# Fitting a nanobody to the helical face of SdhE

This site on the FAD assembly factor SdhE from Acetobacter posed a problem of mixed chemistry. Its mostly helical surface placed oily side chains among acidic residues and arginines, so a binder had to cover the hydrophobic parts while accommodating charges of both signs.

Target sequence: MQDNFTASSPSSSSSASGVAEDNLAARRRRLKFRANHRGTFETDILIGGFVEANADTMTAEELTDMENILEMPDPELTDWLFGRLPLPEEKATPMLRRMVEDSRIRRGG

Starting nanobody: QVQLVESGGGLVQAGGSLRLSCAASGNIPRKYIIGWYRQTPGSQRELVATILAFDGNYAGNTNYVDSVKGRFTISGDNAKNTVYLQMSSLKPEDTAVYYCNLLFKSSYTGRLEEYWGQGTQVTVSS

This is the structural model for those sequences.
Amino acid sequence: MQDNFTASSPSSSSSASGVAEDNLAARRRRLKFRANHRGTFETDILIGGFVEANADTMTAEELTDMENILEMPDPELTDWLFGRLPLPEEKATPMLRRMVEDSRIRRGG
Amino acid sequence: QVQLVESGGGLVQAGGSLRLSCAASGNIPRKYIIGWYRQTPGSQRELVATILAFDGNYAGNTNYVDSVKGRFTISGDNAKNTVYLQMSSLKPEDTAVYYCNLLFKSSYTGRLEEYWGQGTQVTVSS
């Protein structure tokens, strides 16, 4: 009964997890593109480099966090990532803290 | 692939000046950031200043932490692949090991890569 009426409609059985992973893959590709095309030299290096290394393992929640970070002004982001200014509590998100901490750990190496 | 060698450190009295050099060699990328960092015992390295480089030109944006603005100047010599930190009006709290860092995005992988020098000691006596 079900599938005869919907020859052009997708059958719904068990495709949902594949679609969700395809959506995450698309989000990761868009994130990489956005991070690498911010238009300033410093942000292409700092933010593009971080996203390229980490996007493939970000969860959906982490991707949302990173997408929101990319809406912040580049001068503020670079000041925090270089440690020129401390990261303000009202701006801090889990992903932003992770980016800043990643930069701090590399300085030890 | 890239090697960085710092030089120019030493002992100087408060109010004095020093000029640090960071000489880069090897397969130097087209676009990169040179940063000077400093470290005291028991602390993490702290940023001092940055300069952008593109195609061998150091005419890029310079930035400084507040504690050194007006006293330190970062600059570059394209012909020598060398970046300088001119340090003036030195204070005892400027005493540290100073490190040069080269940071770039690999054109091959798109990922962040960096190199560090071995460091040069600056000691400012009161």
């Amino acid at each position: 009964m079900q599938d005869n009426f919907t020859a052009s409609s997708p059958s719904s059985s068990s495709s949902a997890s594949g679609v969700a992973e395809d959506n995450l893959a698309a989000r990761r590709r868009r994130l990489k593109f956005r991070a690498n095309h911010r238009g300033t030299f410093e942000t292409d290096i700092l933010i593009g480099g971080f996203v390229e290394a980490n996007a493939d393992t970000m969860t959906a929640e982490e991707l949302t966090d990173m997408e929101n970070i990319l809406e912040m002004p580049d001068p503020e982001l670079t000041d925090w990532l270089f440690g020129r200014l401390p990261l303000p509590e009202e701006k801090a998100t889990p992903m932003l803290r992770r980016m800043v901490e990643d930069s701090r750990i590399r300085r030890g190496g | 692939q890239v090697q960085l060698v710092e030089s120019g450190g030493g002992l100087v009295q408060a109010g004095g000046s020093l000029r640090l050099s960071c000489a880069a060699s090897g397969n130097i990328p087209r676009k990169y950031i040179i940063g000077w960092y400093r470290q005291t015992p028991g602390s993490q390295r702290e940023l001092v200043a940055t300069i952008l480089a593109f195609d061998g030109n150091y005419a890029g944006n310079t930035n400084y932490v507040d504690s050194v603005k007006g006293r330190f100047t970062i600059s570059g010599d394209n012909a020598k692949n060398t970046v300088y930190l001119q340090m003036s009006s030195l204070k005892p709290e400027d005493t540290a090991v100073y490190y040069c860092n080269l940071l770039f995005k690999s054109s091959y992988t798109g990922r962040l890569e960096e190199y560090w020098g071995q460091g040069t000691q600056v000691t400012v006596s009161s």

Every structure and binding change here came from a computational prediction, with nothing measured. Residues are numbered sequentially along each chain, without an antibody numbering scheme. Each mutant was built on the baseline, meaning the best design up to that point, and compared with it. Mutations always refer to the nanobody.

## F54T

Phe54 in CDR2 only grazed the target's Phe41. Replacing it with threonine was predicted to be harmless, though no improvement, and the baseline stayed. Thr54 kept the same marginal contact, suggesting that the aromatic ring contributed little.

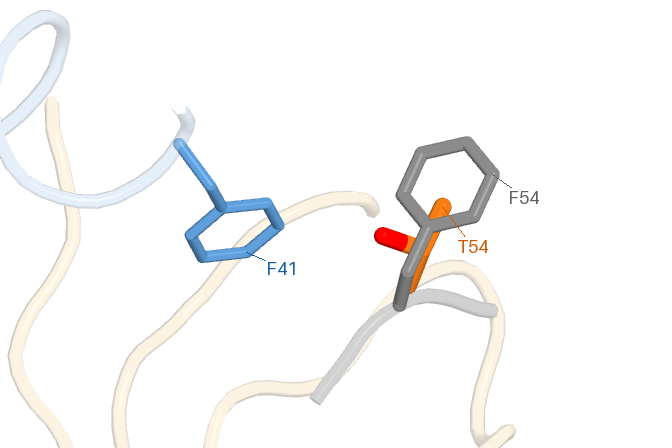
F54T beside the target's Phe41, with the old side chain gray, the new one orange and target residues blue. Only one of the repeated predictions is pictured each time, with dashes for its possible hydrogen bonds; the text counts only contacts that most of the models share.

## Y32I+L103V+L112E

Tyr32 in CDR1 brushed the target's Phe41 and Ile45. In CDR3, Leu103 lay against the target's Ile45, Leu46 and Phe82, and Leu112 against its Ile45, Gly49 and Arg106.

The calculation disfavored this mutant and gave no reliable binding geometry. Shortening one leucine and replacing the other with a charge may have weakened the hydrophobic cover, but the mutations could not be judged separately.

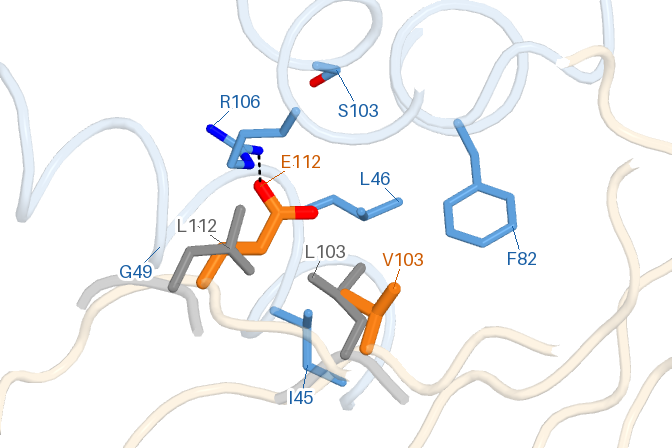
L112E and L103V with the target's Ile45, Leu46, Gly49, Phe82 and Arg106.

## A53F+K105S

Ala53 in CDR2 scarcely reached the target's Phe41, while Lys105 in CDR3 hydrogen-bonded to the target's Asn36 and rested on its Ile45.

This mutant was less likely to bind, by the model, and could not be placed with confidence. Serine was probably too short to replace lysine's contacts, although the added phenylalanine could also have interfered.

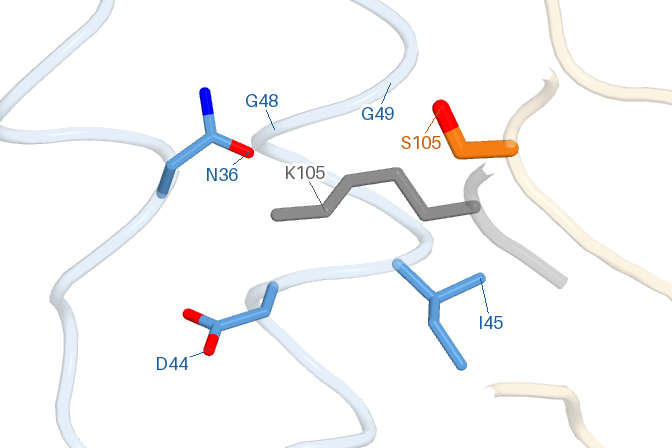
K105S near the target's Asn36, Asp44 and Ile45.

## E114D

Glu114 in CDR3 packed against the target's Arg106 and formed a salt bridge with it. Shortening it to aspartate was computed to be favorable, and this mutant became the baseline.

Asp114 kept the packing but lost the salt bridge, so the contacts did not explain the gain. Perhaps the shorter side chain fitted more easily while keeping a negative charge near the arginine.

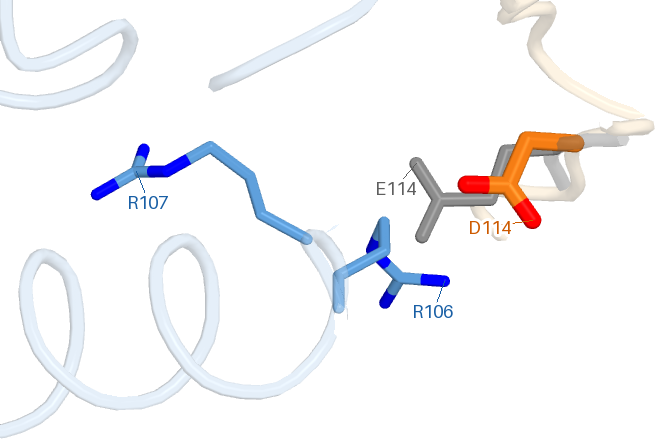
E114D beside the target's Arg106 and Arg107.

## K31D+T50V+K105Y

Lys31 in CDR1 leaned on the target's Phe41. Thr50 in CDR2 met the target's Phe82 and hydrogen-bonded to its Arg84. Lys105 bonded to the target's Asn36 and Asp44 backbone and touched its Gly49.

The combination was expected to hurt badly, and no dependable pose emerged. Aspartate would have brought negative charge near the target's Asp44, valine lacked threonine's hydroxyl, and tyrosine demanded different space. Any of these could have contributed.

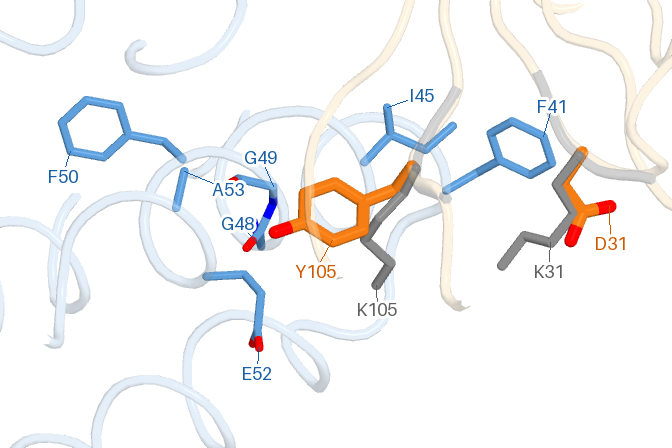
K105Y and K31D laid onto the earlier design's pose, near the target's Phe41, Ile45, Gly49 and Glu52.

## Y32G

Tyr32 had only glancing contact with the target's Phe41 and Ile45. Removing its side chain was computed to be about neutral, leaving the baseline unchanged. Gly32 remained just within reach of both residues, which suggested that the ring was dispensable at this interface.

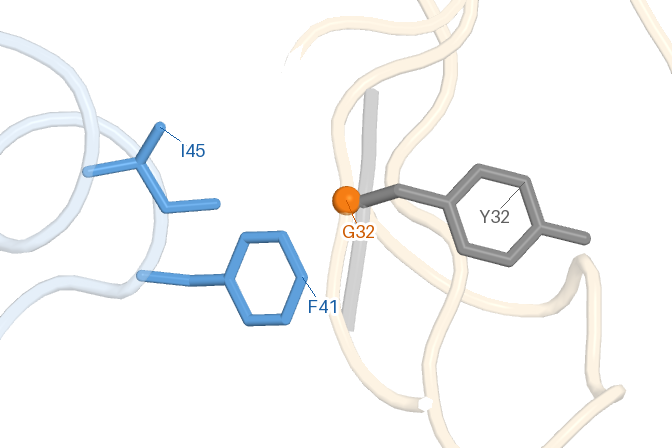
Y32G near the target's Phe41 and Ile45.

## I33W+G110Q+R111H

Ile33 in CDR1 nestled against the target's Glu42, Ile45 and Phe82. In CDR3, Gly110 skimmed the target's Gly48, Gly49 and Glu52, and Arg111 lay on its Glu52 and Ala53.

The calculation strongly disfavored this mutant, leaving its position on the target uncertain. Tryptophan may have been too large for isoleucine's space, though the CDR3 mutations could have shared the blame.

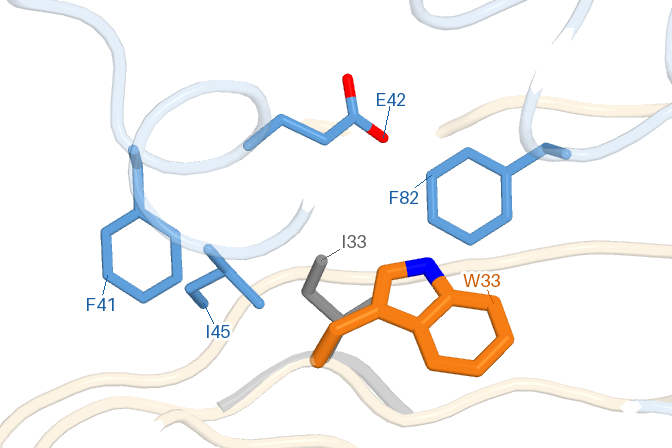
I33W laid onto the earlier design's pose, among the target's Phe41, Glu42, Ile45 and Phe82.

## G110A+L112Y

Gly110 sat lightly over the target's Gly48, Gly49 and Glu52, while Leu112 fitted against its Ile45, Leu46, Gly49 and Arg106.

Enlarging both was predicted to be very harmful, with no trustworthy complex to inspect. Tyrosine might have crowded the helix, or the loop might have needed glycine's backbone freedom.

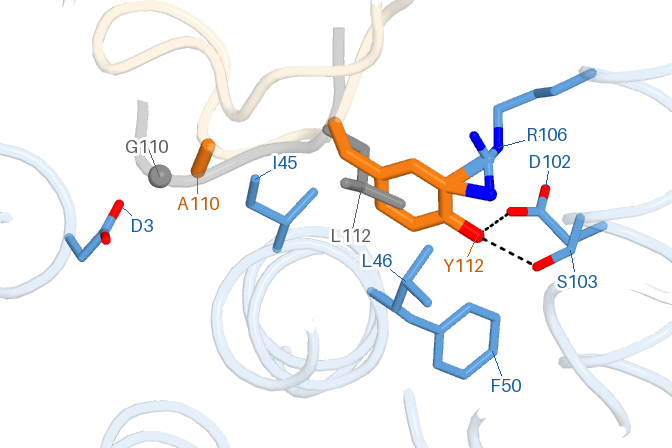
L112Y and G110A with the target's Ile45, Leu46, Phe50 and Arg106.

## L52D+F104I+L112I

Leu52 in CDR2 contacted the target's Phe41 and Glu42, and Phe104 in CDR3 hardly reached its Ile45. Leu112 covered the target's Ile45, Leu46, Gly49 and Arg106.

This mutant was much more likely to bind, by the model, and all three mutations were carried forward. Asp52 kept only the Phe41 contact, Ile104 remained peripheral, and Ile112 retained leucine's partners. Elsewhere, the nanobody's Ile33 gained contact with the target's Phe41, and Leu103 packed against the target's Leu46 and Phe82. The hydrophobic surfaces may have settled together better, but no single mutation could be credited.

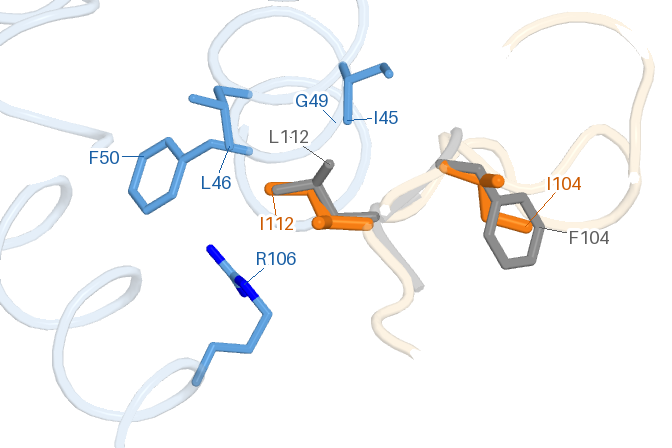
L112I and F104I near the target's Ile45, Leu46, Gly49, Phe50 and Arg106.

## L103I+R111K+I112T

Leu103 spanned the target's Ile45, Leu46 and Phe82. Arg111 now only grazed the target's Gly49 and Ala53, and Ile112 rested on its Ile45, Leu46, Gly49 and Arg106.

These mutations were computed to be unfavorable. Lys111 packed against the target's Ala53, and Thr112 hydrogen-bonded to the backbone of its Ile45 and Phe50. However, neither Ile103 nor Thr112 covered the target's Leu46, and the nanobody's Thr50 lost the target's Phe82. The new hydrogen bonds apparently did not repay the lost hydrophobic contact.

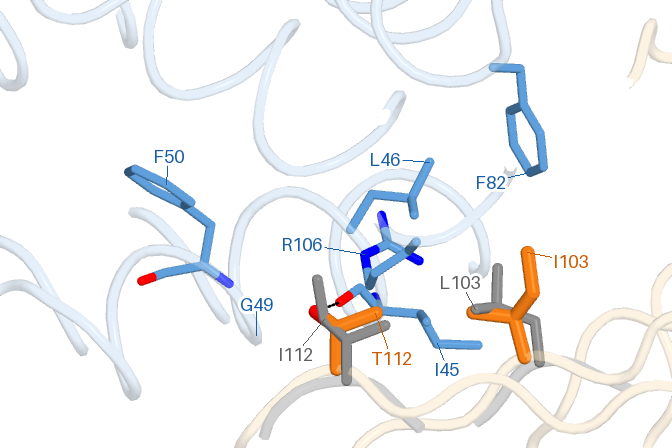
I112T and L103I with the target's Ile45, Leu46, Phe50 and Phe82.

## K31F+D52L+K105H

Lys31 formed a salt bridge with the target's Asp44 and, like Asp52, touched its Phe41. Lys105 hydrogen-bonded to the target's Asn36 and lay across its Ile45 and Gly49.

The model made this mutant far less likely to bind and found no convincing pose. Losing both lysines, with their reach and charge, was a plausible cause, although the return to Leu52 could also have mattered.

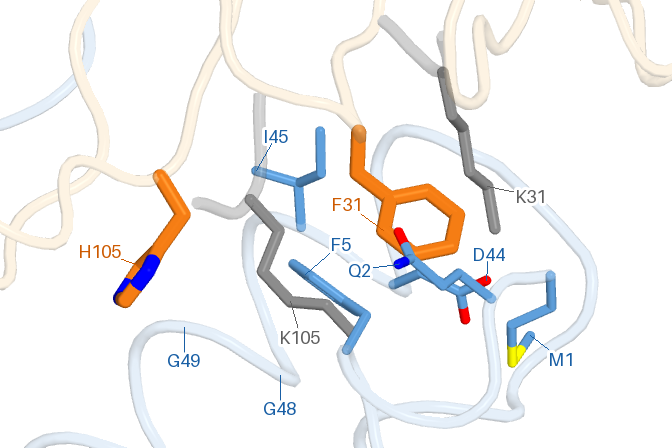
K105H and K31F near the target's Asp44, Ile45, Gly48 and Gly49.

## I104F+R111G

Both residues sat at the interface's fringe, Ile104 near the target's Ile45 and Arg111 near its Gly49 and Ala53. The pair of mutations was expected to help and became the new baseline.

The restored Phe104 and new Gly111 remained marginal, while the nanobody's Lys31 added packing against the target's Asp44. Local contacts explained little, so the benefit may have come from how CDR3 was shaped.

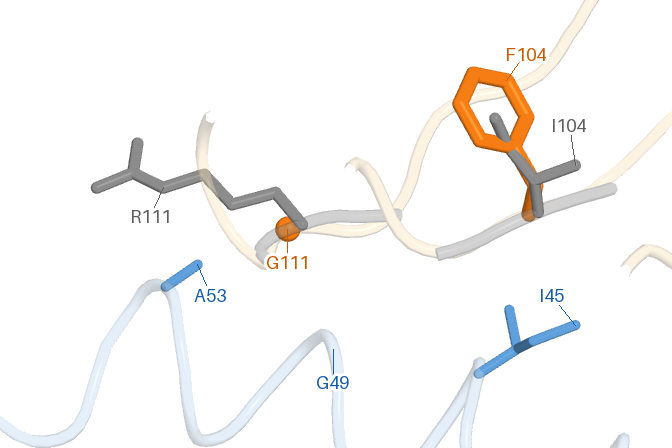
R111G and I104F near the target's Ile45, Gly49 and Ala53.

## I33L

Ile33 sat among the target's Phe41, Glu42, Ile45 and Phe82. Exchanging it for its isomer leucine was predicted to be very harmful.

Leu33 kept all those partners, but the nanobody's Lys31 stopped packing on the target's Asp44, and Thr50 lost the target's Phe82. Moving the side chain's branch point probably disturbed the surrounding fit. Similar hydrophobicity was not enough here.

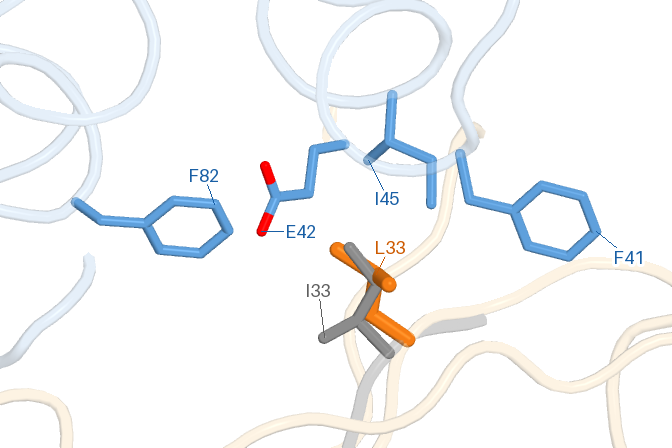
I33L among the target's Phe41, Glu42, Ile45 and Phe82.

## D52M+F54P+G111T

Asp52 and Phe54 both rested on the target's Phe41, and Gly111 made slight contact with its Gly49 and Ala53. The calculation heavily disfavored replacing all three.

Met52 and Pro54 kept the Phe41 contact, Met52 added the target's Glu42, and Thr111 reached its Glu52 and Ala53. Meanwhile, Lys31 lost its packing and salt bridge with the target's Asp44, and Leu103 lost the target's Leu46. The added peripheral contacts seemed to come at the expense of more useful ones.

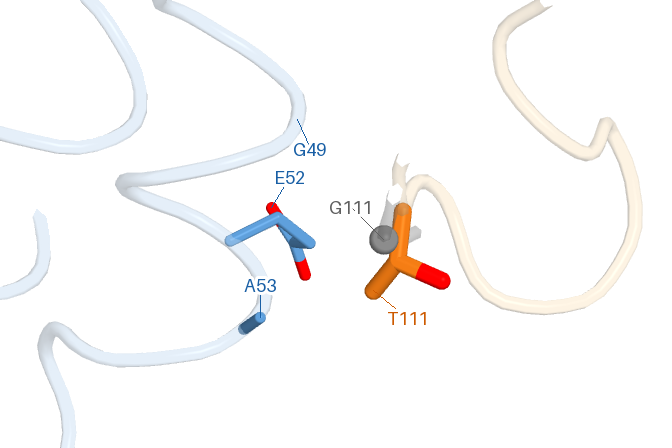
G111T near the target's Gly49, Glu52 and Ala53.

## D114S

Asp114 lay against the target's Arg106. Substituting serine was expected to hurt.

Ser114 hydrogen-bonded to the backbone of that arginine, and the nanobody's Tyr37, Leu103 and Trp116 gained contacts with the target's Arg107. However, packing was lost between the nanobody's Gln44, Arg45 and Leu103 and the target's Arg104, Arg107 and Leu46, respectively. Taken with E114D, this suggested that both short length and negative charge mattered.

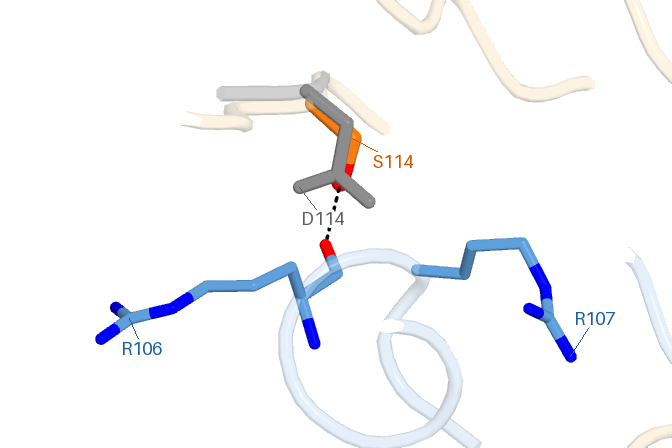
D114S beside the target's Arg106 and Arg107.

## D52R+I112L

Asp52 touched the target's Phe41, while Ile112 covered its Ile45, Leu46, Gly49, Phe50 and Arg106. This mutant was computed to be unfavorable, so the baseline stood.

Arg52 formed a salt bridge with the target's Glu42, but Leu112 missed its Leu46 and Phe50. The nanobody's lysines shifted their contacts, and Leu103 lost the target's Phe82. Poorer hydrophobic packing may have outweighed the new ion pair, though neither mutation was tested alone.

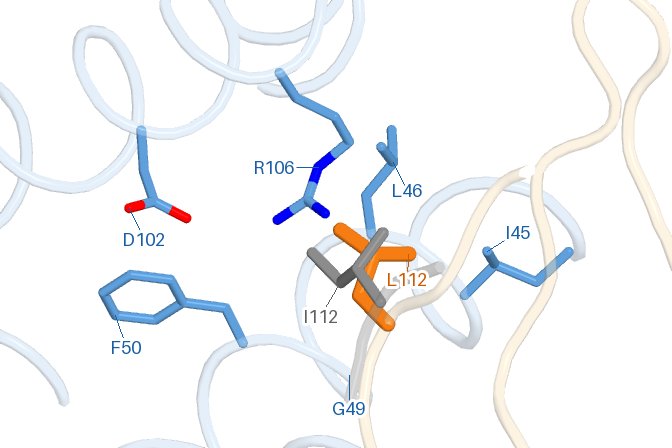
I112L with the target's Ile45, Leu46, Gly49, Phe50 and Arg106.

## What this target wants from a binder

The best design was the I104F+R111G mutant, which differed from the start by L52D+R111G+L112I+E114D. It had a confidently modelled interface and was predicted to be much more likely to bind than the starting nanobody.

Final sequence: QVQLVESGGGLVQAGGSLRLSCAASGNIPRKYIIGWYRQTPGSQRELVATIDAFDGNYAGNTNYVDSVKGRFTISGDNAKNTVYLQMSSLKPEDTAVYYCNLLFKSSYTGGIEDYWGQGTQVTVSS

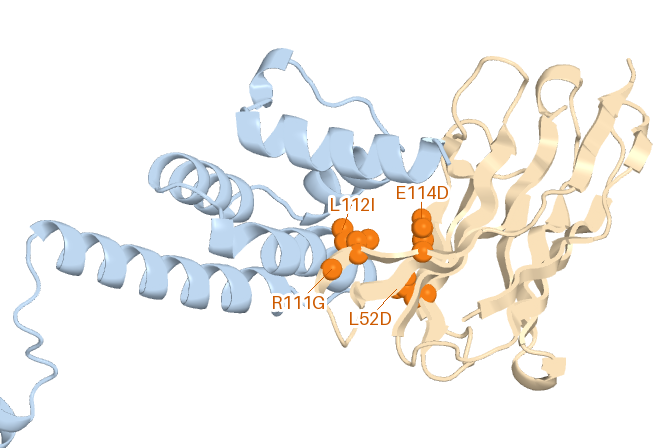
The final complex, with the target pale blue, the nanobody pale orange and side chains that differ from the start as orange spheres.

The predictions favored closely fitted aliphatic side chains over the target's Phe41, Ile45, Leu46, Phe50 and Phe82, supplied by the nanobody's Ile33, Leu103 and Ile112. The evidence was clearest for Ile33, since the other two changed only in combinations.

Around that core, they favored keeping Lys31 by the target's Asp44, Lys105 by its Asn36, and a short acid at position 114 by its Arg106. Asp52 and Gly111 belonged to favored combinations, while the rings at positions 32 and 54 appeared dispensable when tested. The nanobody's framework also took part, with Leu47, Asn63 and Val65 against the target's Arg84, Gln44 against its Arg104, and Tyr37, Arg45 and Trp116 against its Arg107, though none of these was mutated.

The calculations argued against bulky aromatics or polar replacements in the core, against removing the lysines, and against treating leucine and isoleucine as interchangeable. An extra hydrogen bond or salt bridge did not improve predicted binding when hydrophobic packing was lost alongside it.